Biochemist: An arginine on one strand of the target faces the antibody's heavy-chain CDR-H3 loop. The target is a cyanobacterial DUF1257 domain-containing protein, and the binder is an Fv.

Target sequence: MSHFSTLRTKISNAEILKTSLSDLGLTVKTNADVRGYNGQRLRADIVAQLEGEYDLGWSENSDGTYDLIADLWGVAKKHNQTELINSINQKYAVNKTLAEAKQRGLENANVKLVVQ

Starting Fv: VH: QVQLVQSGAEVKKPGSSVKVSCKASGGSISDLYISWVRQAPGQGLEWMGWIRARRGWINYAQKFQGRVIITADESSNTAYMELNSLKSEDTAVYYCAKNEDGWLGLGGAESADYFDIWGQGTMVTVSS VL: DIVLTQTPLSLPVSLGDQASISCRSSQSVVFFGGGNFLHWYLQKPGQSPKLLIYKASERASGVPDRFSGSGSGTDFTLKISRVEAEDLGVYFCSQSVDGPQTTFGAGTKLELK

Predicted structure:
């Protein structure tokens, strides 16, 4: 009997999360249902559709961080759930760092144009 | 600190319904992670379901699917558990309890759900 | 479902005794790389359950250090180094590992001889 689990995360940027999921080759939906056991569904802000009949979802908490919602037993039938979630977290961290570096690079380019 | 105060004892006939309330103080019901757990006389504990009202997330134990309705009302800061089609074996003390949130870190889960605050319990007796 | 088996179901003691309660899980309660998602509650007569130990070994706020939890994977133990009258009641283990439902052991009644 599979049921939904929910876990707090440190993810706070929805656009970076969506980009990270897409970079991993996952189909991304917004404001959609997360599939669970026996046709159960819960609505989430961001959904990664997985191979099989189960999905991962995230929704914003009151403090701006995103909570994970998923039937993790169902996900585990076709995926190594630890590796999958770790890959998402790692891609998110990389993409956040790249987004910050891109912003700094644009700021540096503007400064060089003005000075020179 | 969060506190949970439940409605009073009820006596019901078989086939009827009961709706137990759980009023929170020290926190918004919408931000709390609330479970319902019951205990038949002389028996152990049985989880019935949870709600995270702000997100509209509700999950029911398979045994109670179709008979239990868990809701919350932000304006009264109260969660509710309604159990329908009552039978004598539904005679129990019904508790609401606050789950502590589980956390997901870089290497996996860093903490787990557990019930850190319990209501005082509501006795529901089902008899003909 | 993950089944938790507690032993013994009844534990008669004298005040000042050491007490040891076992909880065995039908499946590992280790989740995502090492956390043991097994918890202990004490229900005193006429009261709600109260959290005693979480994550196998962490004492909840206000719990005396005579209580200790240990174990990993499937086998867990709660120990009381010196039983006091306030420790009497029913002890439940529970699991919250990535599974469909929280489940509880049947309970161990700690009672005076």
């Amino acid at each position: 009997m599979s049921h939904f689990s929910t876990l707090r995360t440190k993810i706070s940027n929805a656009e970076i999360l969506k980009t990270s999921l897409s970079d991993l080759g996952l189909t991304v939906k917004t404001n959609a249902d997360v599939r669970g056991y026996n046709g159960q569904r819960l609505r989430a802000d961001i959904v990664a559709q997985l191979e099989g009949e189960y999905d991962l979802g995230w929704s914003e908490n009151s403090d701006g961080t995103y909570d994970l919602i998923a039937d993790l037993w169902g996900v585990a039938k076709k995926h190594n759930q630890t590796e999958l979630i770790n890959s998402i977290n790692q891609k998110y961290a990389v993409n956040k760092t790249l987004a910050e570096a891109k912003q700094r690079g644009l700021e540096n380019a503007n400064v060089k144009l003005v000075v020179q | 600190q969060v506190q949970l105060v439940q409605s009073g004892a009820e006596v019901k006939k078989p086939g009827s319904s009961v709706k137990v309330s759980c009023k929170a103080s020290g926190g918004s019901i919408s931000d709390l992670y609330i479970s319902w757990v019951r205990q038949a006389p002389g028996q152990g504990l049985e989880w019935m379901g949870w709600i995270r009202a702000r997100r509209g997330w509700i999950n029911y134990a398979q045994k109670f699917q179709g008979r239990v309705i868990i809701t919350a009302d932000e304006s009264s800061n109260t969660a509710y558990m309604e159990l329908n089609s009552l039978k004598s074996e539904d005679t129990a003390v019904y508790y609401c309890a606050k789950n502590e949130d589980g956390w997901l870190g870089l290497g996996g889960a860093e903490s787990a759900d557990y019930f850190d605050i319990w209501g005082q319990g509501t006795m529901v007796t089902v008899s003909s | 479902d993950i089944v938790l088996t507690q032993t013994p179901l009844s534990l008669p003691v004298s005040l000042g005794d050491q007490a040891s309660i076992s909880c065995r899980s039908s499946q590992s309660v280790v989740f995502f790389g090492g956390g043991n998602f097994l918890h202990w509650y004490l229900q005193k007569p006429g009261q709600s359950p109260k959290l005693l130990i979480y994550k196998a070994s962490e004492r909840a706020s206000g719990v005396p250090d005579r209580f200790s939890g240990s174990g990993s994977g499937t086998d867990f133990t709660l120990k009381i180094s010196r039983v006091e009258a306030e420790d009497l009641g029913v002890y439940f283990c529970s699991q919250s590992v990535d599974g469909p439902q929280t489940t509880f052991g049947a309970g161990t009644k700690l009672e005076l001889k």

How does the interface begin?

Structural biologist: That arginine is Arg8, numbering sequentially along each chain. CDR-H3 runs alongside it, CDR-H2 covers the target's sheet around Asp67 and Ile69, and light-chain phenylalanines reach toward its helices. Every structure and binding change here is predicted, not measured. Each candidate is compared with the parent sequence, the best design so far.

Biochemist: Is heavy-chain Trp103Asp/light-chain Gln101Leu an upgrade over the parent sequence?

Structural biologist: No, it's a large predicted downgrade, with no reliable bound structure. Heavy-chain Trp103 lies against target Arg8, Thr9 and Lys10, while light-chain Gln101 only grazes His3. Aspartate complements those positive charges but probably cannot replace the ring's broad surface.

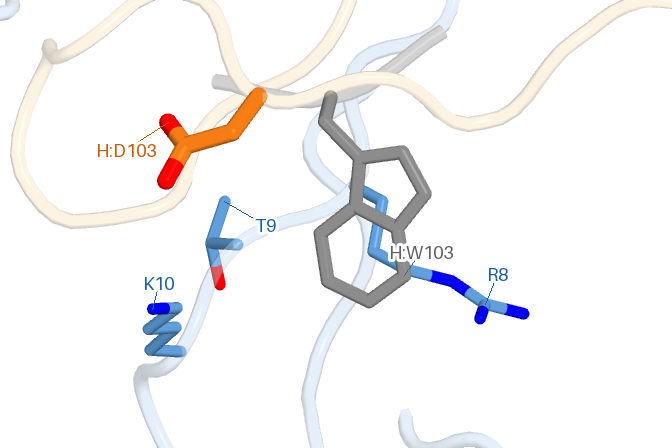
Heavy-chain Trp103Asp near target Arg8, Thr9 and Lys10, with the old side chain gray, the new one orange and target residues blue. Only one of the repeated predictions is pictured each time, with dashes for its possible hydrogen bonds; some don't hold up in repeat predictions, and the text doesn't count them.

Biochemist: What does heavy-chain Arg52Phe/light-chain Gln27Leu do to complex formation?

Structural biologist: It is predicted to be strongly disfavoured, and the placement becomes uncertain. Heavy-chain Arg52 contacts target Thr6 and forms a salt bridge with Asp67, which phenylalanine cannot do. That seems likelier to matter than light-chain Gln27, which just brushes Trp73.

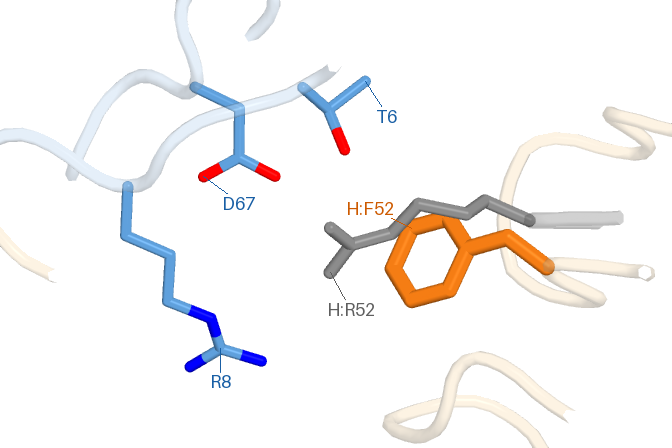
Heavy-chain Arg52Phe near target Thr6, Arg8 and Asp67.

Biochemist: Is heavy-chain Trp57Tyr/Gly102Leu an upgrade?

Structural biologist: Yes, a predicted upgrade, and it becomes the parent sequence. Tyr57 gives up the tryptophan's packing on target Thr6 and Asp67, keeps Leu42, Ile69 and the hydrogen bond to Arg43's backbone, and now hydrogen-bonds to Ser59. Leu102 preserves the backbone bond with Arg8 and adds hydrophobic contact with Leu7. Either mutation could be responsible.

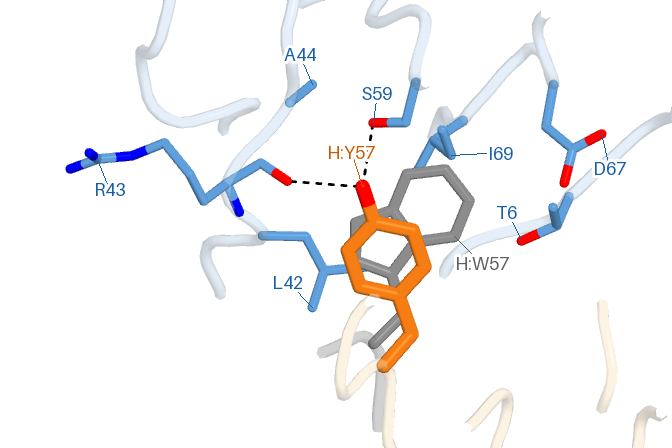
Heavy-chain Trp57Tyr near target Leu42, Arg43, Ser59 and Ile69.

Biochemist: Does heavy-chain Tyr33Glu/light-chain Phe31Gln improve on that parent?

Structural biologist: No, predicted binding falls sharply, with no dependable arrangement of the complex. Heavy-chain Tyr33 rests on target Thr6, and light-chain Phe31 on Leu72. Flexible polar side chains presumably cover these surfaces less well than rings.

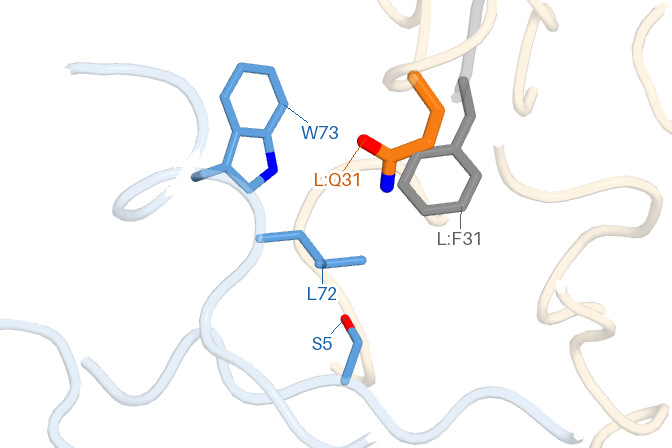
Light-chain Phe31Gln near target Ser5, Leu72 and Trp73.

Biochemist: How does heavy-chain Leu102Pro/light-chain Gly99Pro affect complex formation?

Structural biologist: It is predicted to be heavily disfavoured. Heavy-chain Pro102 retains the contact with target Leu7 and the backbone bond with Arg8. Light-chain position 99 stays peripheral, although light-chain Phe31 loses Leu72. These contacts hardly explain so large a drop; proline may restrict a loop's shape.

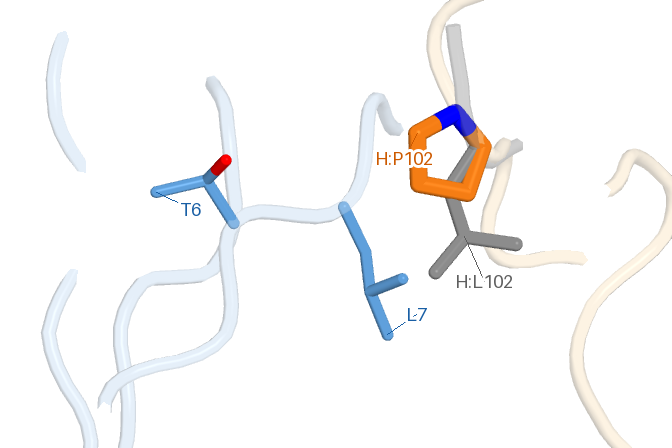
Heavy-chain Leu102Pro near target Thr6 and Leu7.

Biochemist: Is heavy-chain Tyr57Arg/Leu104Phe with light-chain Phe31Glu an upgrade?

Structural biologist: No, a major predicted downgrade that leaves the binding mode unresolved. Charges replace the rings on target Leu42, Ile69 and Leu72. Heavy-chain Leu104 fits against Leu7, Thr9 and Ile85, where phenylalanine may be too bulky. The effects cannot be separated.

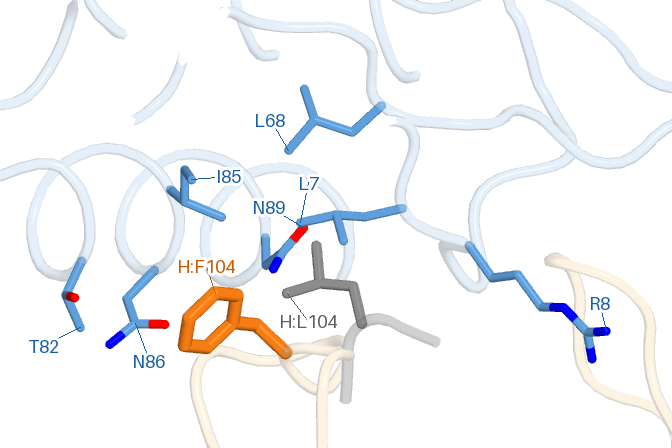
Heavy-chain Leu104Phe near target Leu7, Arg8 and Ile85.

Biochemist: Is heavy-chain Ser28Ile/Tyr33Phe/Arg55His an upgrade over the parent?

Structural biologist: Yes, it's predicted to bind better, and all three carry forward. In the parent, Arg55 touches target Ser59 and pairs with Asp45. His55 trades that salt bridge for packing on Ile69 and a hydrogen bond to Asp67, keeping Ser59, so a compact polar ring may suit this patch. Phe33 still rests on Thr6, and Ile28 gains only a glancing contact with Ser62.

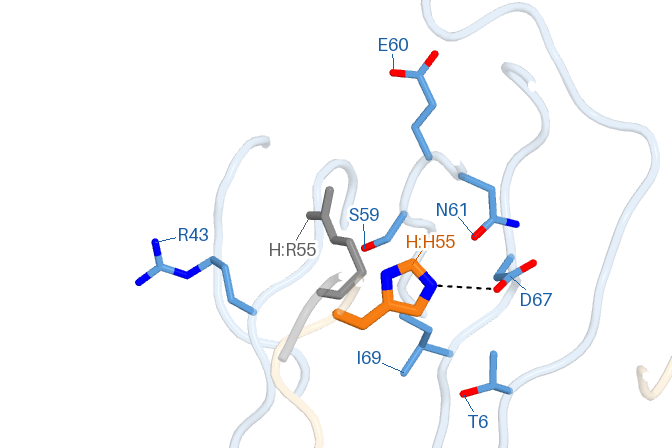
Heavy-chain Arg55His near target Ser59, Asp67 and Ile69.

Biochemist: What happens to complex formation with heavy-chain Tyr57His and light-chain Phe32His/Gly99Ser?

Structural biologist: It is predicted to be much less favourable. Heavy-chain His57 keeps target Leu42, loses Phe4, and gains Ile69 and a hydrogen bond to Thr6. Light-chain Ser99 remains marginal. The clearest loss is at light-chain Phe32, which nestles among Leu7, Leu72, Gln81, Thr82 and Ile85. The smaller, more polar histidine only skims Leu72 and Gln81.

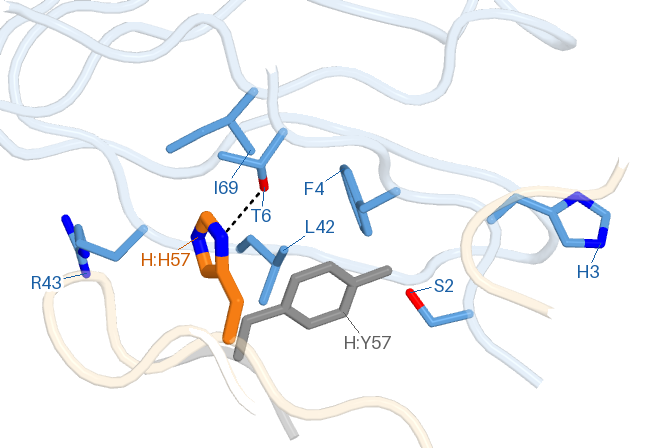
Heavy-chain Tyr57His near target Phe4, Thr6, Leu42 and Ile69.

Biochemist: Is heavy-chain Trp103His with light-chain Val30Leu/Asp98His an upgrade?

Structural biologist: No, a steep predicted downgrade. Heavy-chain His103 holds target Arg8 but loses Thr9. Light-chain His98 swaps a hydrogen bond to His3 for bonding and packing with Trp73, which light-chain Leu30 also grazes. Those gains apparently fail to offset the smaller ring or the lost bond.

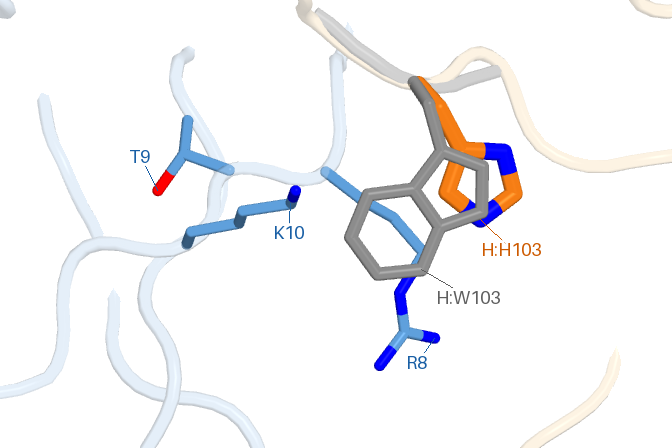
Heavy-chain Trp103His near target Arg8, Thr9 and Lys10.

Biochemist: Does heavy-chain Asp101Glu/Tyr114Ala with light-chain Gly99Pro improve binding over the parent?

Structural biologist: Yes, it's a predicted upgrade and the new parent sequence. Heavy-chain Glu101 maintains the salt bridge to target Arg8 with a longer reach, and position 114 makes no lasting contact before or after. Light-chain Pro99 gains a backbone hydrogen bond to Ser5. Heavy-chain Phe33, Trp50 and His55 also pick up packing on Arg8, Thr6 and Asn61, respectively. No single mutation gets the credit, but tolerance of this proline points to heavy-chain Pro102 as the earlier problem.

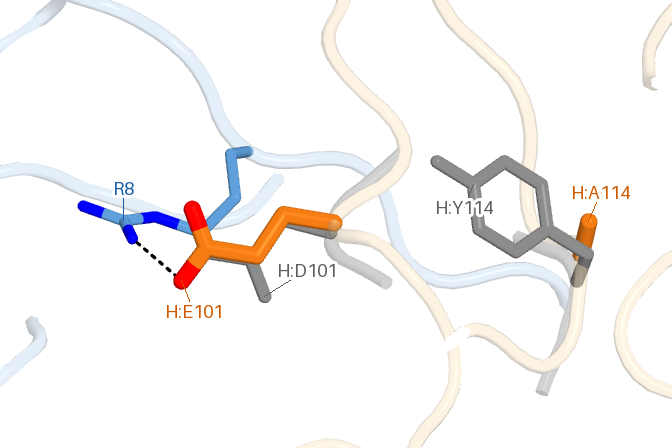
Heavy-chain Asp101Glu/Tyr114Ala, shown with target Arg8.

Biochemist: And complex formation with heavy-chain Gly108Asp and light-chain Val30Ala/Phe32Leu?

Structural biologist: It is predicted to be strongly disfavoured. Heavy-chain position 108 and light-chain position 30 lose faint contacts with target Asn86 and Trp73, respectively. Light-chain Leu32 loses Leu72 and only brushes the rest of the phenylalanine's site. Together with the histidine result, this suggests that hydrophobicity and ring size both matter there.

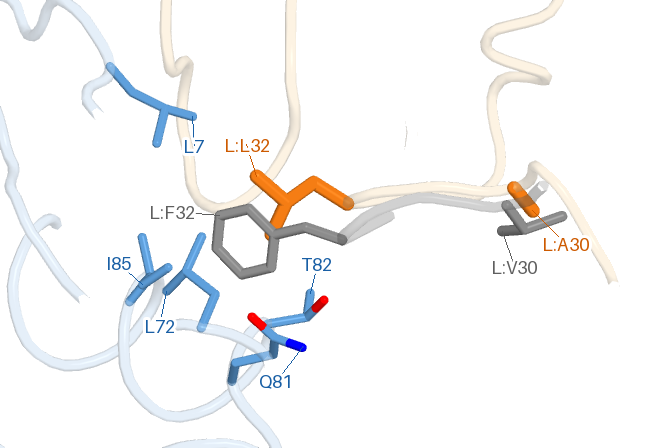
Light-chain Phe32Leu/Val30Ala near target Leu7, Leu72, Gln81, Thr82 and Ile85.

Biochemist: Is heavy-chain Phe33Tyr/Glu101Asp/Leu102Gly an upgrade?

Structural biologist: No, restoring these starting residues is a large predicted downgrade. Tyr33 adds hydrogen bonds to target Thr6 and Asp67, and Asp101 keeps the Arg8 salt bridge. Gly102, however, loses both the Leu7 packing and the backbone bond with Arg8, and contacts thin out across CDR-H2. Extra hydrogen bonds need not compensate for a looser fit.

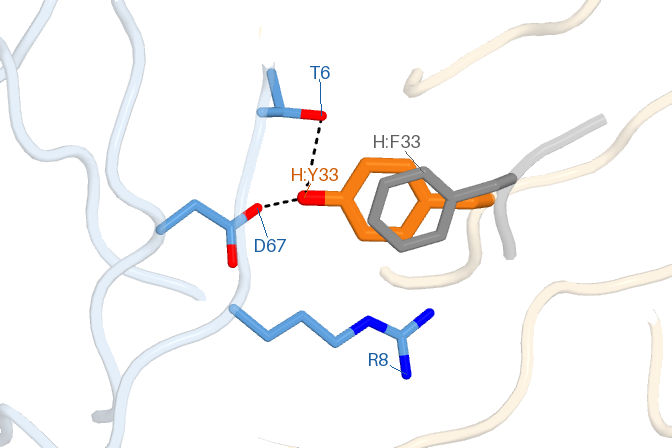
Heavy-chain Phe33Tyr near target Thr6, Arg8 and Asp67.

Biochemist: Is heavy-chain Tyr57Thr/Leu104Ile an upgrade over the parent?

Structural biologist: No, it's a predicted downgrade, though a more moderate one. Thr57 hydrogen-bonds to target Thr6 but abandons Leu42, Arg43, Ser59 and Ile69. Ile104 keeps Leu7 and the Arg8 backbone bond while losing Thr9 and Ile85, perhaps because it branches closer to the backbone. Light-chain Phe32 also slips off Leu7 and Leu72.

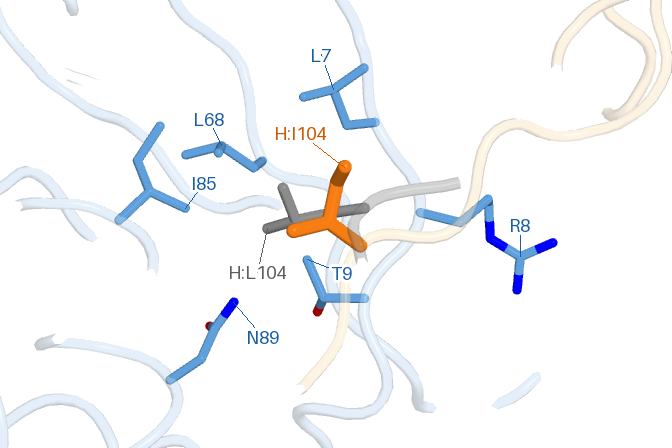
Heavy-chain Leu104Ile near target Leu7, Arg8, Thr9 and Ile85.

Biochemist: What is the effect of heavy-chain His55Asn/Leu102Phe/Leu104Glu on complex formation?

Structural biologist: It is predicted to be severely disfavoured, with no trustworthy bound geometry. His55 hydrogen-bonds to target Asn61 and Asp67, and both leucines contact Leu7. Glutamate beside Leu7 and Ile85 would probably bury a charge, though the smaller Asn55 or bulkier Phe102 could also contribute.

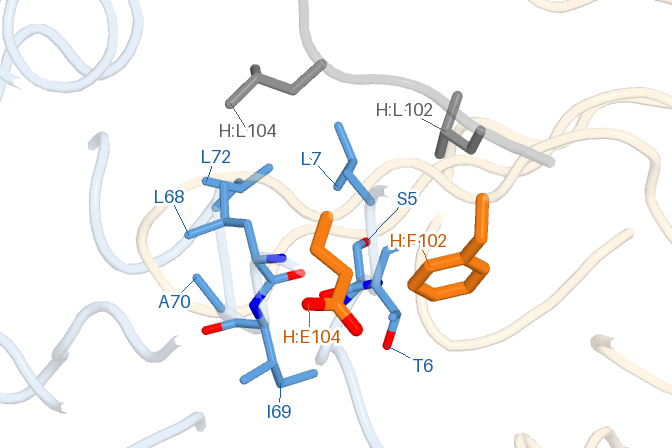
Heavy-chain Leu104Glu/Leu102Phe, overlaid on the parent's pose, near target Thr6, Leu7, Leu68 and Leu72.

Biochemist: Is heavy-chain Phe33Leu/Tyr57Ala/Trp103Phe an upgrade?

Structural biologist: No, a large predicted downgrade. Leu33 loses steady contact with target Thr6 and Arg8. Ala57 merely grazes Thr6 and Leu42, without the tyrosine's hydrogen bonds, and Phe103 retains Arg8 but loses Thr9. Each side chain shrinks, so lost surface coverage is the likely cause.

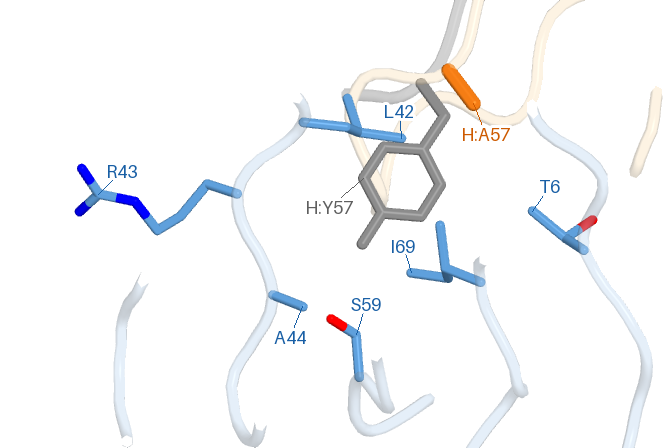
Heavy-chain Tyr57Ala near target Leu42, Arg43, Ser59 and Ile69.

Biochemist: Which design comes out best overall?

Structural biologist: The one carrying heavy-chain Ser28Ile/Tyr33Phe/Arg55His/Trp57Tyr/Asp101Glu/Gly102Leu/Tyr114Ala and light-chain Gly99Pro. It is predicted to bind far better than the start, with a confidently modelled interface.

Final Fv: VH: QVQLVQSGAEVKKPGSSVKVSCKASGGIISDLFISWVRQAPGQGLEWMGWIRARHGYINYAQKFQGRVIITADESSNTAYMELNSLKSEDTAVYYCAKNEELWLGLGGAESADAFDIWGQGTMVTVSS VL: DIVLTQTPLSLPVSLGDQASISCRSSQSVVFFGGGNFLHWYLQKPGQSPKLLIYKASERASGVPDRFSGSGSGTDFTLKISRVEAEDLGVYFCSQSVDPPQTTFGAGTKLELK

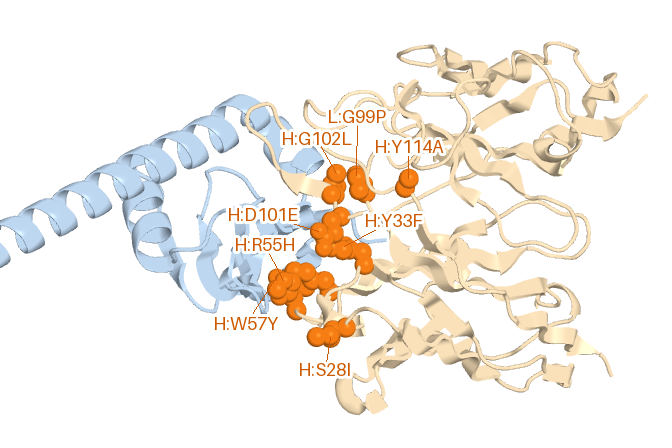
The final complex, with the target pale blue, the binder pale orange and side chains that differ from the start as orange spheres.

Biochemist: So what does this target want from a binder?

Structural biologist: The predictions favour close packing along its strand from Thr6 to Thr9. On the heavy chain, that means Phe33 over Thr6 and Arg8, an acidic residue at 101 paired with Arg8, and a broad tryptophan at 103. Leucines at 102 and 104 cover Leu7 while their backbones bond with Arg8.

Around target Asp67 and Asn61, they favour polar partners, heavy-chain Arg52 and His55. Heavy-chain Tyr57 combines a ring for Leu42 and Ile69 with hydrogen bonding to Arg43 and Ser59. On the light chain, Phe31 and Phe32 cover the helical patch around Leu72 and Ile85, and Pro99 bonds through its backbone to Ser5.

The models argue against shrinking those final aromatic side chains, putting charge on the hydrophobic patches, removing the salt bridge to Asp67, or placing glycine or proline at heavy-chain 102. Because every candidate combines mutations, each single-position preference remains an inference.